Student: The target is a DUF1841 family protein from Planctomycetota: MTKKRRHNEKLSEDDALQLVLKSHPEWRRQWERGTLPDEMLGEDGEPMSPHMHLQIHVVVERQLADDEPKGVVAVARELEQLGVSKHEVRHAIGRAVANQLWKLMHELREFDVDEYMAELREIVKSYQ

The starting binder is a nanobody, numbered sequentially along its chain: EVQLVESGGGLVQAGGSLRLSCVASGIIFGLIPAAWYRQPPGNERDWVATIAYSETKYADSVKGRFTVSRDNAKNTLYLQMNSLEPEDTATYYCWDLLRQIWGQGTLVTVSS

This is the structural model for those sequences.
């Protein structure tokens, strides 16, 4: 048996968080000092949660590492083939995660995997 | 890894009260939208209540009797259940809306 063992388990929350913090260096320092605010103004002047932003990114990293939902890695590869940077791929998927979360919170329904995947396919189309 | 563990279920007389807890491990749970669901014996899982930051929403069947809250310092979500009725008998589940993970459930039995 010569198959190389990656950690056969899903990407851990801690490992995903470290990857995300590495790409958010200003928030990494505030996170490490315990001074990351619960809320701040986004670029559009709307309140946003840096903690929620980081957690959405953690979800995206885990989806891509595990291909769960199935097909999310294929979406990422299609976007990259269309010239989208890996960074922007994560933000695009993160916006779809955020949109689904908004619907769960305001429409009182469960996560709809088929709707989520359809949103990801529309994102791919928007780059074609 | 992230786990949600419910507790506080048990047998209670109609008209009584219980408080359920959901403790999260592996992440900061209190900044994430969460919900309570319940599954009556032999039935599908029904939505009970949702909390997101300071906003709360309730199913009509529990409004005025149930209160969802959280203690961010303890990484814990609560469901206070008052004026319990036999129809509230169910396994109660905690749900992380962002990660789409369920706890194992805690059984509440309301006897007449």
């Amino acid at each position: 048996m010569t198959k190389k063992r990656r950690h056969n388990e899903k990407l851990s929350e801690d490992d995903a968080l470290q990857l995300v913090l590495k790409s958010h260096p200003e928030w990494r320092r505030q996170w490490e000092r315990g001074t990351l605010p619960d809320e701040m103004l986004g670029e559009d002047g709307e309140p946003m949660s840096p903690h929620m932003h980081l957690q959405i990114h953690v979800v995206v990293e885990r989806q891509l590492a595990d291909d769960e939902p199935k097909g999310v890695v294929a979406v990422a590869r299609e976007l990259e083939q269309l010239g989208v940077s890996k960074h922007e791929v994560r933000h695009a998927i993160g916006r779809a995660v955020a949109n689904q979360l908004w619907k769960l919170m305001h429409e009182l329904r469960e996560f709809d995997v088929d709707e989520y995947m359809a949103e990801l396919r529309e994102i791919v189309k928007s780059y074609q | 890894e992230v786990q949600l563990v419910e507790s506080g279920g048990g047998l209670v007389q109609a008209g009584g009260s219980l408080r359920l807890s959901c403790v999260a491990s592996g992440i900061i749970f209190g900044l994430i939208p969460a919900a309570w669901y319940r599954q009556p014996p032999g039935n599908e899982r029904d939505w009970v209540a949702t909390i997101a930051y300071s906003e709360t929403k309730y199913a009509d069947s529990v409004k005025g009797r149930f209160t969802v809250s959280r203690d961010n310092a303890k990484n814990t979500l609560y469901l206070q259940m008052n004026s319990l009725e036999p129809e509230d008998t169910a396994t109660y589940y905690c749900w992380d809306l962002l990660r789409q993970i369920w706890g194992q459930g805690t059984l509440v039995t309301v006897s007449s």

How does it sit?

Tutor: All structures and binding outcomes here are computed, not measured. The nanobody rests mainly against helices. Its Pro33 in CDR1, Ala52 in CDR2, and Leu97 and Leu98 in CDR3 cover a hydrophobic patch that includes target Met52, Val59, Leu101, Leu104 and Met105. Binder Glu1 and Arg99 form salt bridges with target Arg62 and Glu13, respectively.

Student: If the binder carried Ile27→Ser/Leu98→Asn, would it bind more strongly?

Tutor: No, binding is predicted to weaken, so the start remains the current lead. Binder Ile27 only grazes target Glu13, whereas Leu98 lies against target Gln55, Val59 and Leu101. A polar asparagine probably suits that greasy surface poorly, but the variant has no reliable pose, and neither swap is isolated.

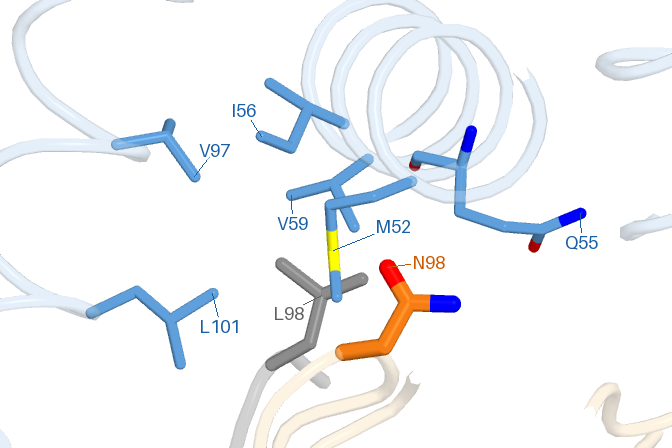
Leu98→Asn, overlaid on the earlier pose near target Gln55, Val59 and Leu101, with the old side chain gray, the new one orange and target residues blue. Only one of the repeated predictions is pictured each time, with dashes for its possible hydrogen bonds; some don't hold up in repeat predictions, and the text doesn't count them.

Student: Should Leu31→Ile be considered a downgrade?

Tutor: No, it is predicted to be a lateral move, and it isn't kept. In CDR1, leucine touches target His51, and isoleucine reaches target Met52 as well. The two are similarly sized and hydrophobic, and the extra contact brings no evident gain.

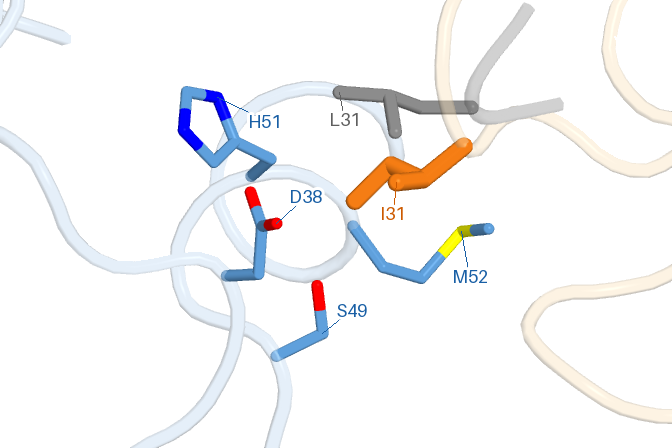
Leu31→Ile beside target His51 and Met52.

Student: What would Leu31→Pro/Pro33→Ala do to target engagement?

Tutor: Probably nothing, by the prediction, so the current lead stands. Binder position 31 lets go of target His51, and Ala33 retains target Leu101 but loses Met52 and Met105. New contacts elsewhere may compensate, including binder Phe29 against target Leu17 and Trp31.

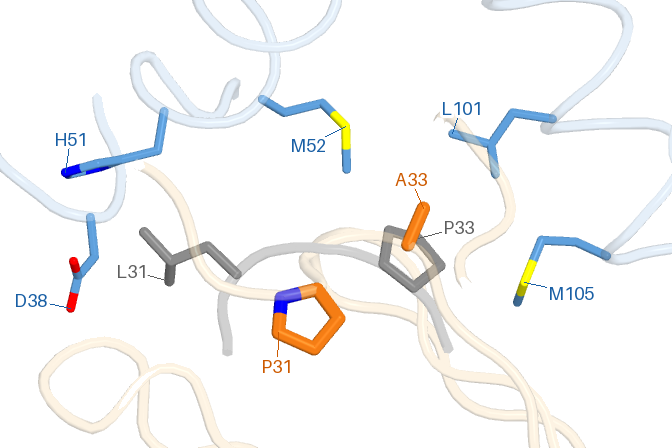
Leu31→Pro/Pro33→Ala with target His51, Met52, Leu101 and Met105.

Student: What is your verdict on Ile28→Thr/Lys57→Arg: help, hindrance or neither?

Tutor: A predicted help, and this becomes the current lead. Before and after, binder position 28 touches target Trp31, and position 57, in CDR2, hydrogen-bonds to the backbone of target Met105. These contacts don't explain the gain, and neither swap can take sole credit.

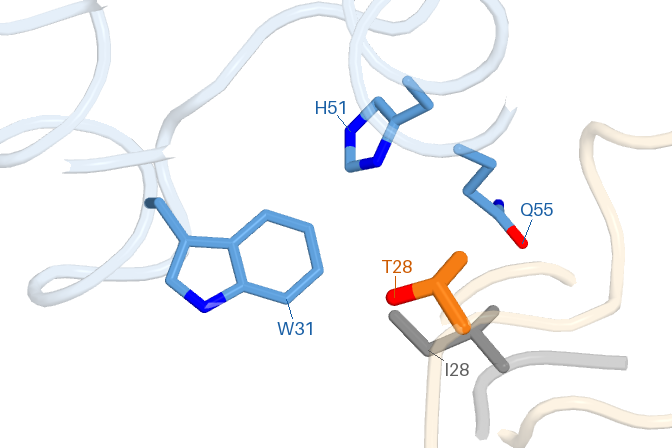
Ile28→Thr near target Trp31, His51 and Gln55.

Student: Would Leu31→Pro/Ile32→Leu count as affinity maturation?

Tutor: No, predicted affinity erodes sharply, and the pair is dropped. In the current lead, Leu31 meets target His51 and Ile32 brushes target Gln55; the variant cannot be placed with confidence. Proline restricts the backbone and might distort CDR1, but it was tolerated alongside Ala33, so the trouble may lie in Leu32 or the combination of loop residues.

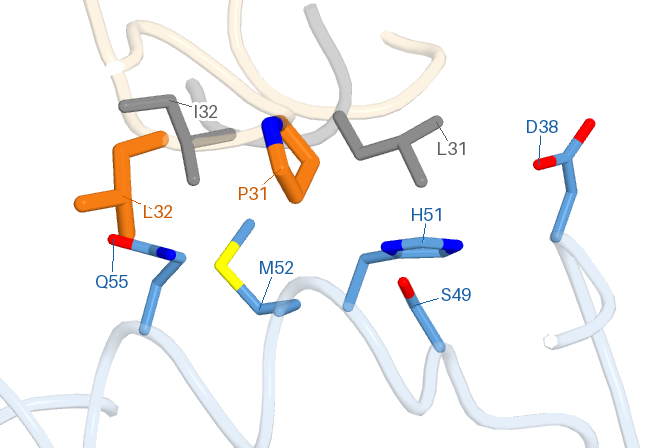
Leu31→Pro/Ile32→Leu near target His51, Met52 and Gln55.

Student: Any binding benefit from Pro33→Leu/Arg57→Gly?

Tutor: None. It is a predicted liability and is set aside. Binder Leu33 keeps proline's contacts with target Met52 and Leu101, but Gly57 has no side chain to bond with the backbone of target Met105. Hydrogen bonds to target His106 and Gln55 also vanish. Either swap could be responsible.

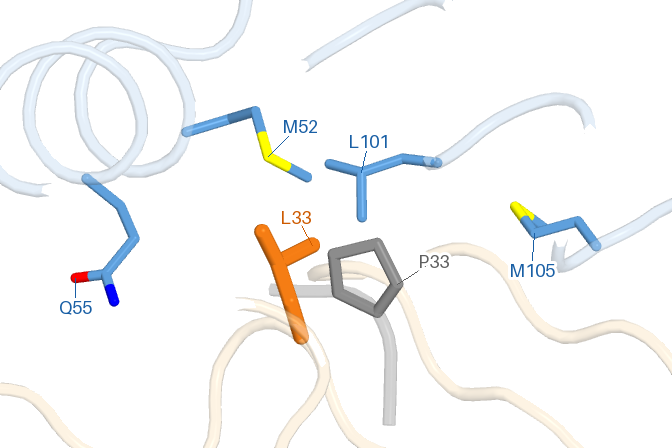
Pro33→Leu among target Met52, Gln55, Leu101 and Met105.

Student: With Arg57→Ile alone, would binding get stronger?

Tutor: No, it is expected to stay about the same, so arginine remains. Isoleucine trades the hydrogen bond to target Met105 for nonpolar contact with that residue, while binder Phe29 picks up target Leu54 and Val58. The bond seems dispensable when other contacts replace it.

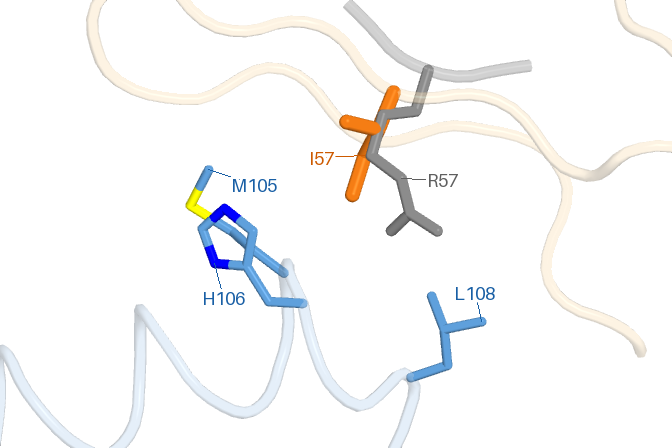
Arg57→Ile beside target Met105, His106 and Leu108.

Student: Is Tyr53→Arg a step down from the current lead?

Tutor: No, essentially a sideways step in the prediction, and it isn't adopted. This CDR2 position exchanges contact with target Ser49 for a salt bridge to target Glu39. Meanwhile, binder Thr28 loses target Trp31, and binder Glu55 loses its hydrogen bond to target His106. The gains and losses may cancel.

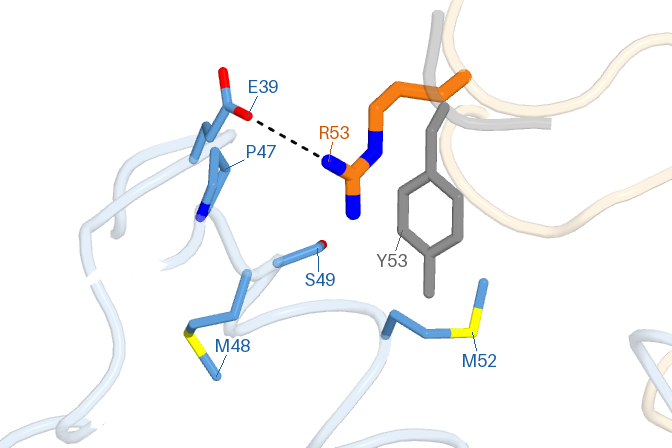
Tyr53→Arg near target Glu39 and Ser49.

Student: What consequence do you predict for Gly30→Arg?

Tutor: Probably stronger engagement, and this is now the current lead. Glycine has no stable partner, whereas arginine reaches from CDR1 to form a salt bridge with target Asp38 and lie against target His51. A long side chain with a positive tip can do both jobs, which plausibly explains the gain.

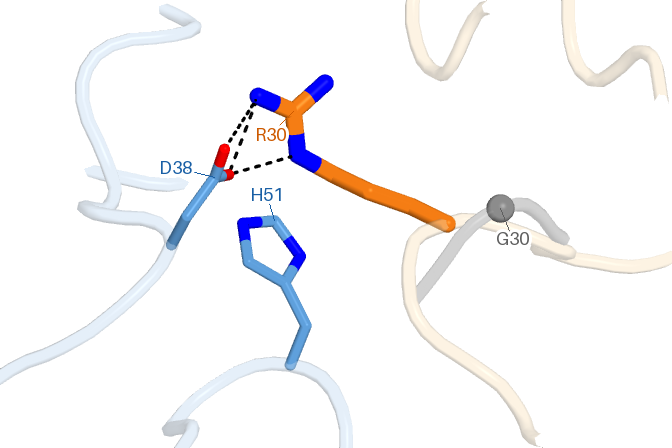
Gly30→Arg with target Asp38 and His51.

Student: Is Ala52→Ile a help, a hindrance or neither?

Tutor: A predicted hindrance, so the current lead stays. Alanine touches target Met105, and isoleucine adds target Leu101. However, binder Pro33 and Leu97 both lose Met105, even as Thr50 and Arg57 settle against it. In this setting, the extra bulk may rearrange its neighbours unfavorably.

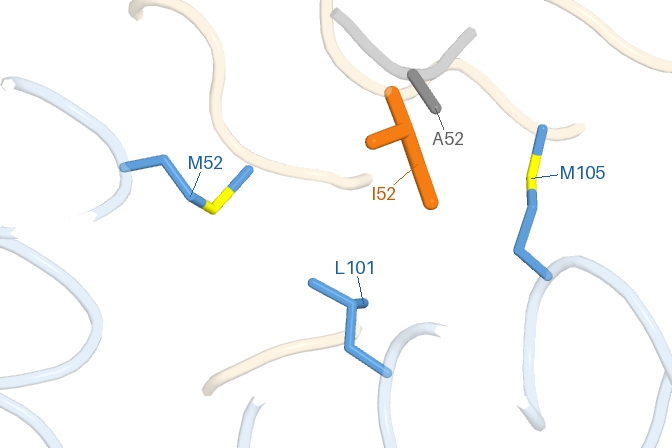
Ala52→Ile near target Met52, Leu101 and Met105.

Student: Would Pro33→Tyr mature affinity?

Tutor: No, computed affinity falls steeply, and proline stays. Tyrosine holds target Met52 and Leu101 but loses Met105, while binder Leu31 comes away from target Asp38 and His51. Replacing a compact, rigid residue with a large aromatic one seems to shift CDR1.

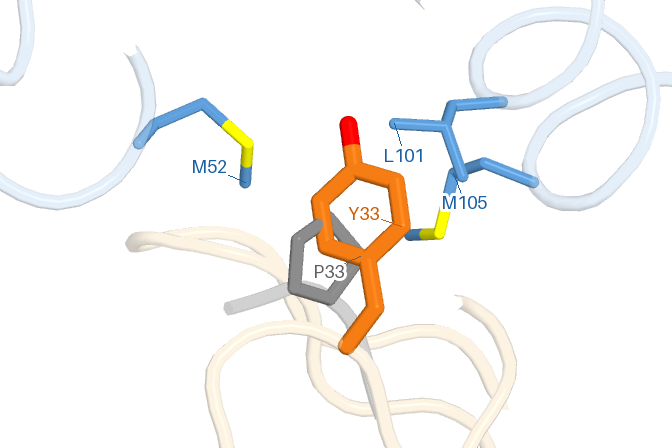
Pro33→Tyr beside target Met52, Leu101 and Met105.

Student: Any benefit from Ile27→Tyr/Pro33→Tyr together?

Tutor: None, the pair is a modelled liability and is discarded. Binder Tyr27 only skims target Glu13, which isoleucine rests against. Tyr33 preserves proline's partners this time, and binder Thr28 gains hydrogen bonds to target Glu13 and Asp14. Yet binder Leu31 again loses target Asp38 and His51, and Arg30 also slips off that histidine, which may outweigh the new bonds.

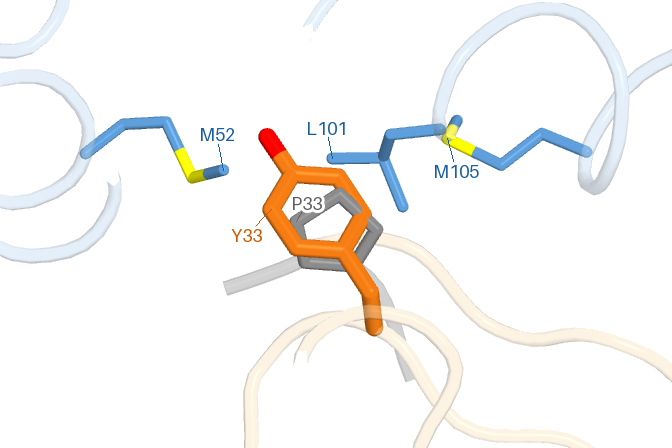
Pro33→Tyr in the paired variant, with target Met52, Leu101 and Met105.

Student: If the binder carried Phe29→Leu/Ala52→Ile, would binding strengthen?

Tutor: Yes, it is predicted to, and both swaps enter the current lead. Binder Phe29 has no consistent contact in the preceding design, but Leu29 nestles against target Leu17, Leu54 and Gln55. Binder Arg30 gains hydrogen bonds to the backbone of target Leu36 and, through its own backbone, to target His51 and Gln55. Ile52 again touches target Leu101 and Met105. Because Ala52→Ile alone did worse, I infer that the smaller, more adaptable leucine drives the gain by seating CDR1, though the swaps might cooperate.

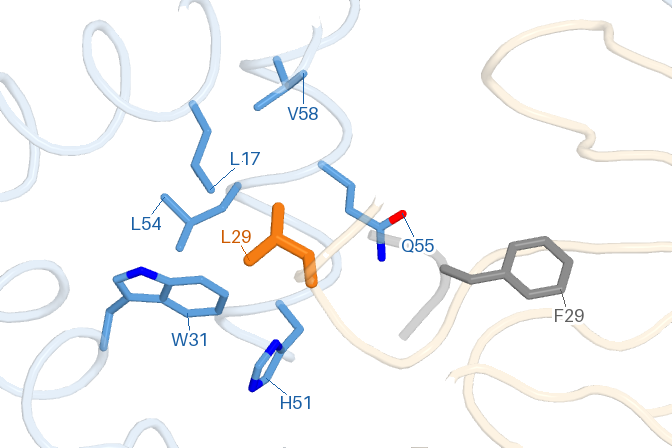
Phe29→Leu, with the old binder overlaid on the new pose, near target Leu17, Leu54 and Gln55.

Student: Should Leu97→Ile/Gln100→Arg be counted as a downgrade?

Tutor: No, predicted binding is about level, and neither swap is carried forward. Binder Ile97 preserves the hydrophobic contact with target Leu104. Gln100 rests on target Phe111, whereas arginine only grazes it and Val113. Binder Arg99 also ends up near the similarly charged target Arg62, with no evident net cost.

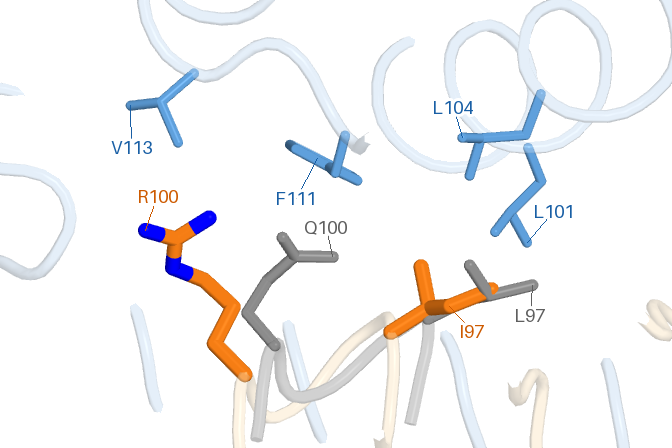
Leu97→Ile/Gln100→Arg near target Leu104, Phe111 and Val113.

Student: How would Ile27→Glu/Pro33→Tyr affect engagement?

Tutor: Probably much weaker engagement, by the prediction, so the current lead holds. Where binder Ile27 lightly touches target Glu13, glutamate brings two negative charges together. Tyr33 adds target Gln55 to proline's partners, but binder Leu29 loses target Leu54, and Arg30 loses its bond to target Leu36. Repulsion and a displaced loop may both contribute.

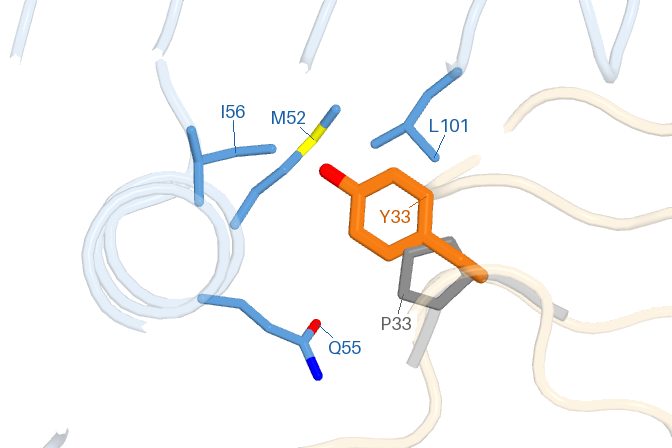
Pro33→Tyr among target Met52, Gln55, Ile56 and Leu101.

Student: And your verdict on Leu29→Glu/Leu97→Gln?

Tutor: A large predicted hindrance, so neither is kept. Binder Glu29 hydrogen-bonds to target Trp31 and His51 but abandons Leu17 and Leu54, and binder Arg30 loses its recently gained hydrogen bonds. Gln97 still touches target Leu104 and adds Leu101. Polar groups pay a price for leaving water to meet a greasy surface, which could apply to either swap in this trial.

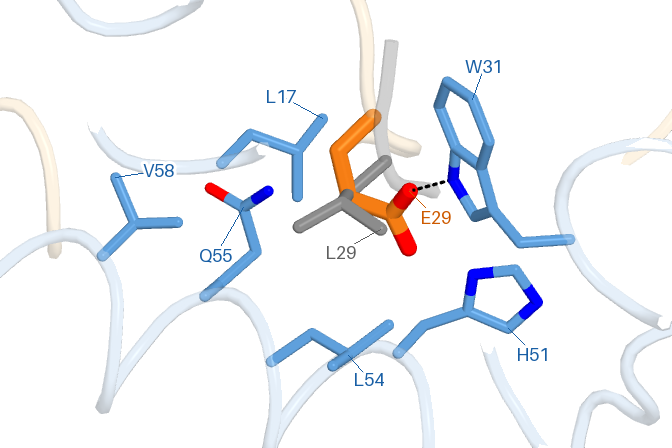
Leu29→Glu near target Leu17, Trp31, His51 and Leu54.

Student: Which design comes out best overall?

Tutor: The one carrying Ile28→Thr/Phe29→Leu/Gly30→Arg/Ala52→Ile/Lys57→Arg: EVQLVESGGGLVQAGGSLRLSCVASGITLRLIPAAWYRQPPGNERDWVATIIYSETRYADSVKGRFTVSRDNAKNTLYLQMNSLEPEDTATYYCWDLLRQIWGQGTLVTVSS

It is predicted to bind far better than the start, with moderate confidence in the modelled interface.

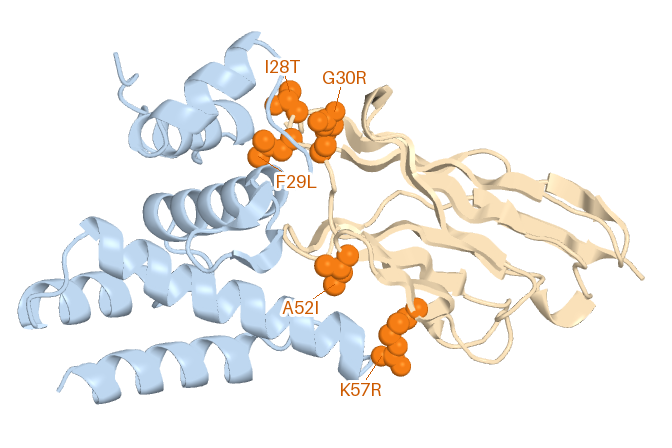
The whole final complex, with the target pale blue, the binder pale orange and side chains that differ from the start as orange spheres.

Student: So what does this target want from a binder?

Tutor: The predictions favor a closely seated CDR1, with leucine at binder position 29 against target Leu17 and Leu54, arginine at 30 reaching target Asp38 and His51, and compact proline at 33 over target Met52 and Leu101. They also favor aliphatic side chains at binder positions 97 and 98, covering target Val59, Leu101 and Leu104. Binder position 57 can meet target Met105 with either arginine or isoleucine, while binder Glu1 and Arg99 supply salt bridges whose value is untested.

They disfavor tyrosine at binder position 33 in every setting tried, and isoleucine at 52 appears in an improvement only alongside Leu29. Paired swaps also argue, less directly, against polar replacements for binder Leu29, Leu97 and Leu98, glycine at 57, and a negative charge beside target Glu13. An added contact seems worth little if it unseats the neighbouring ones.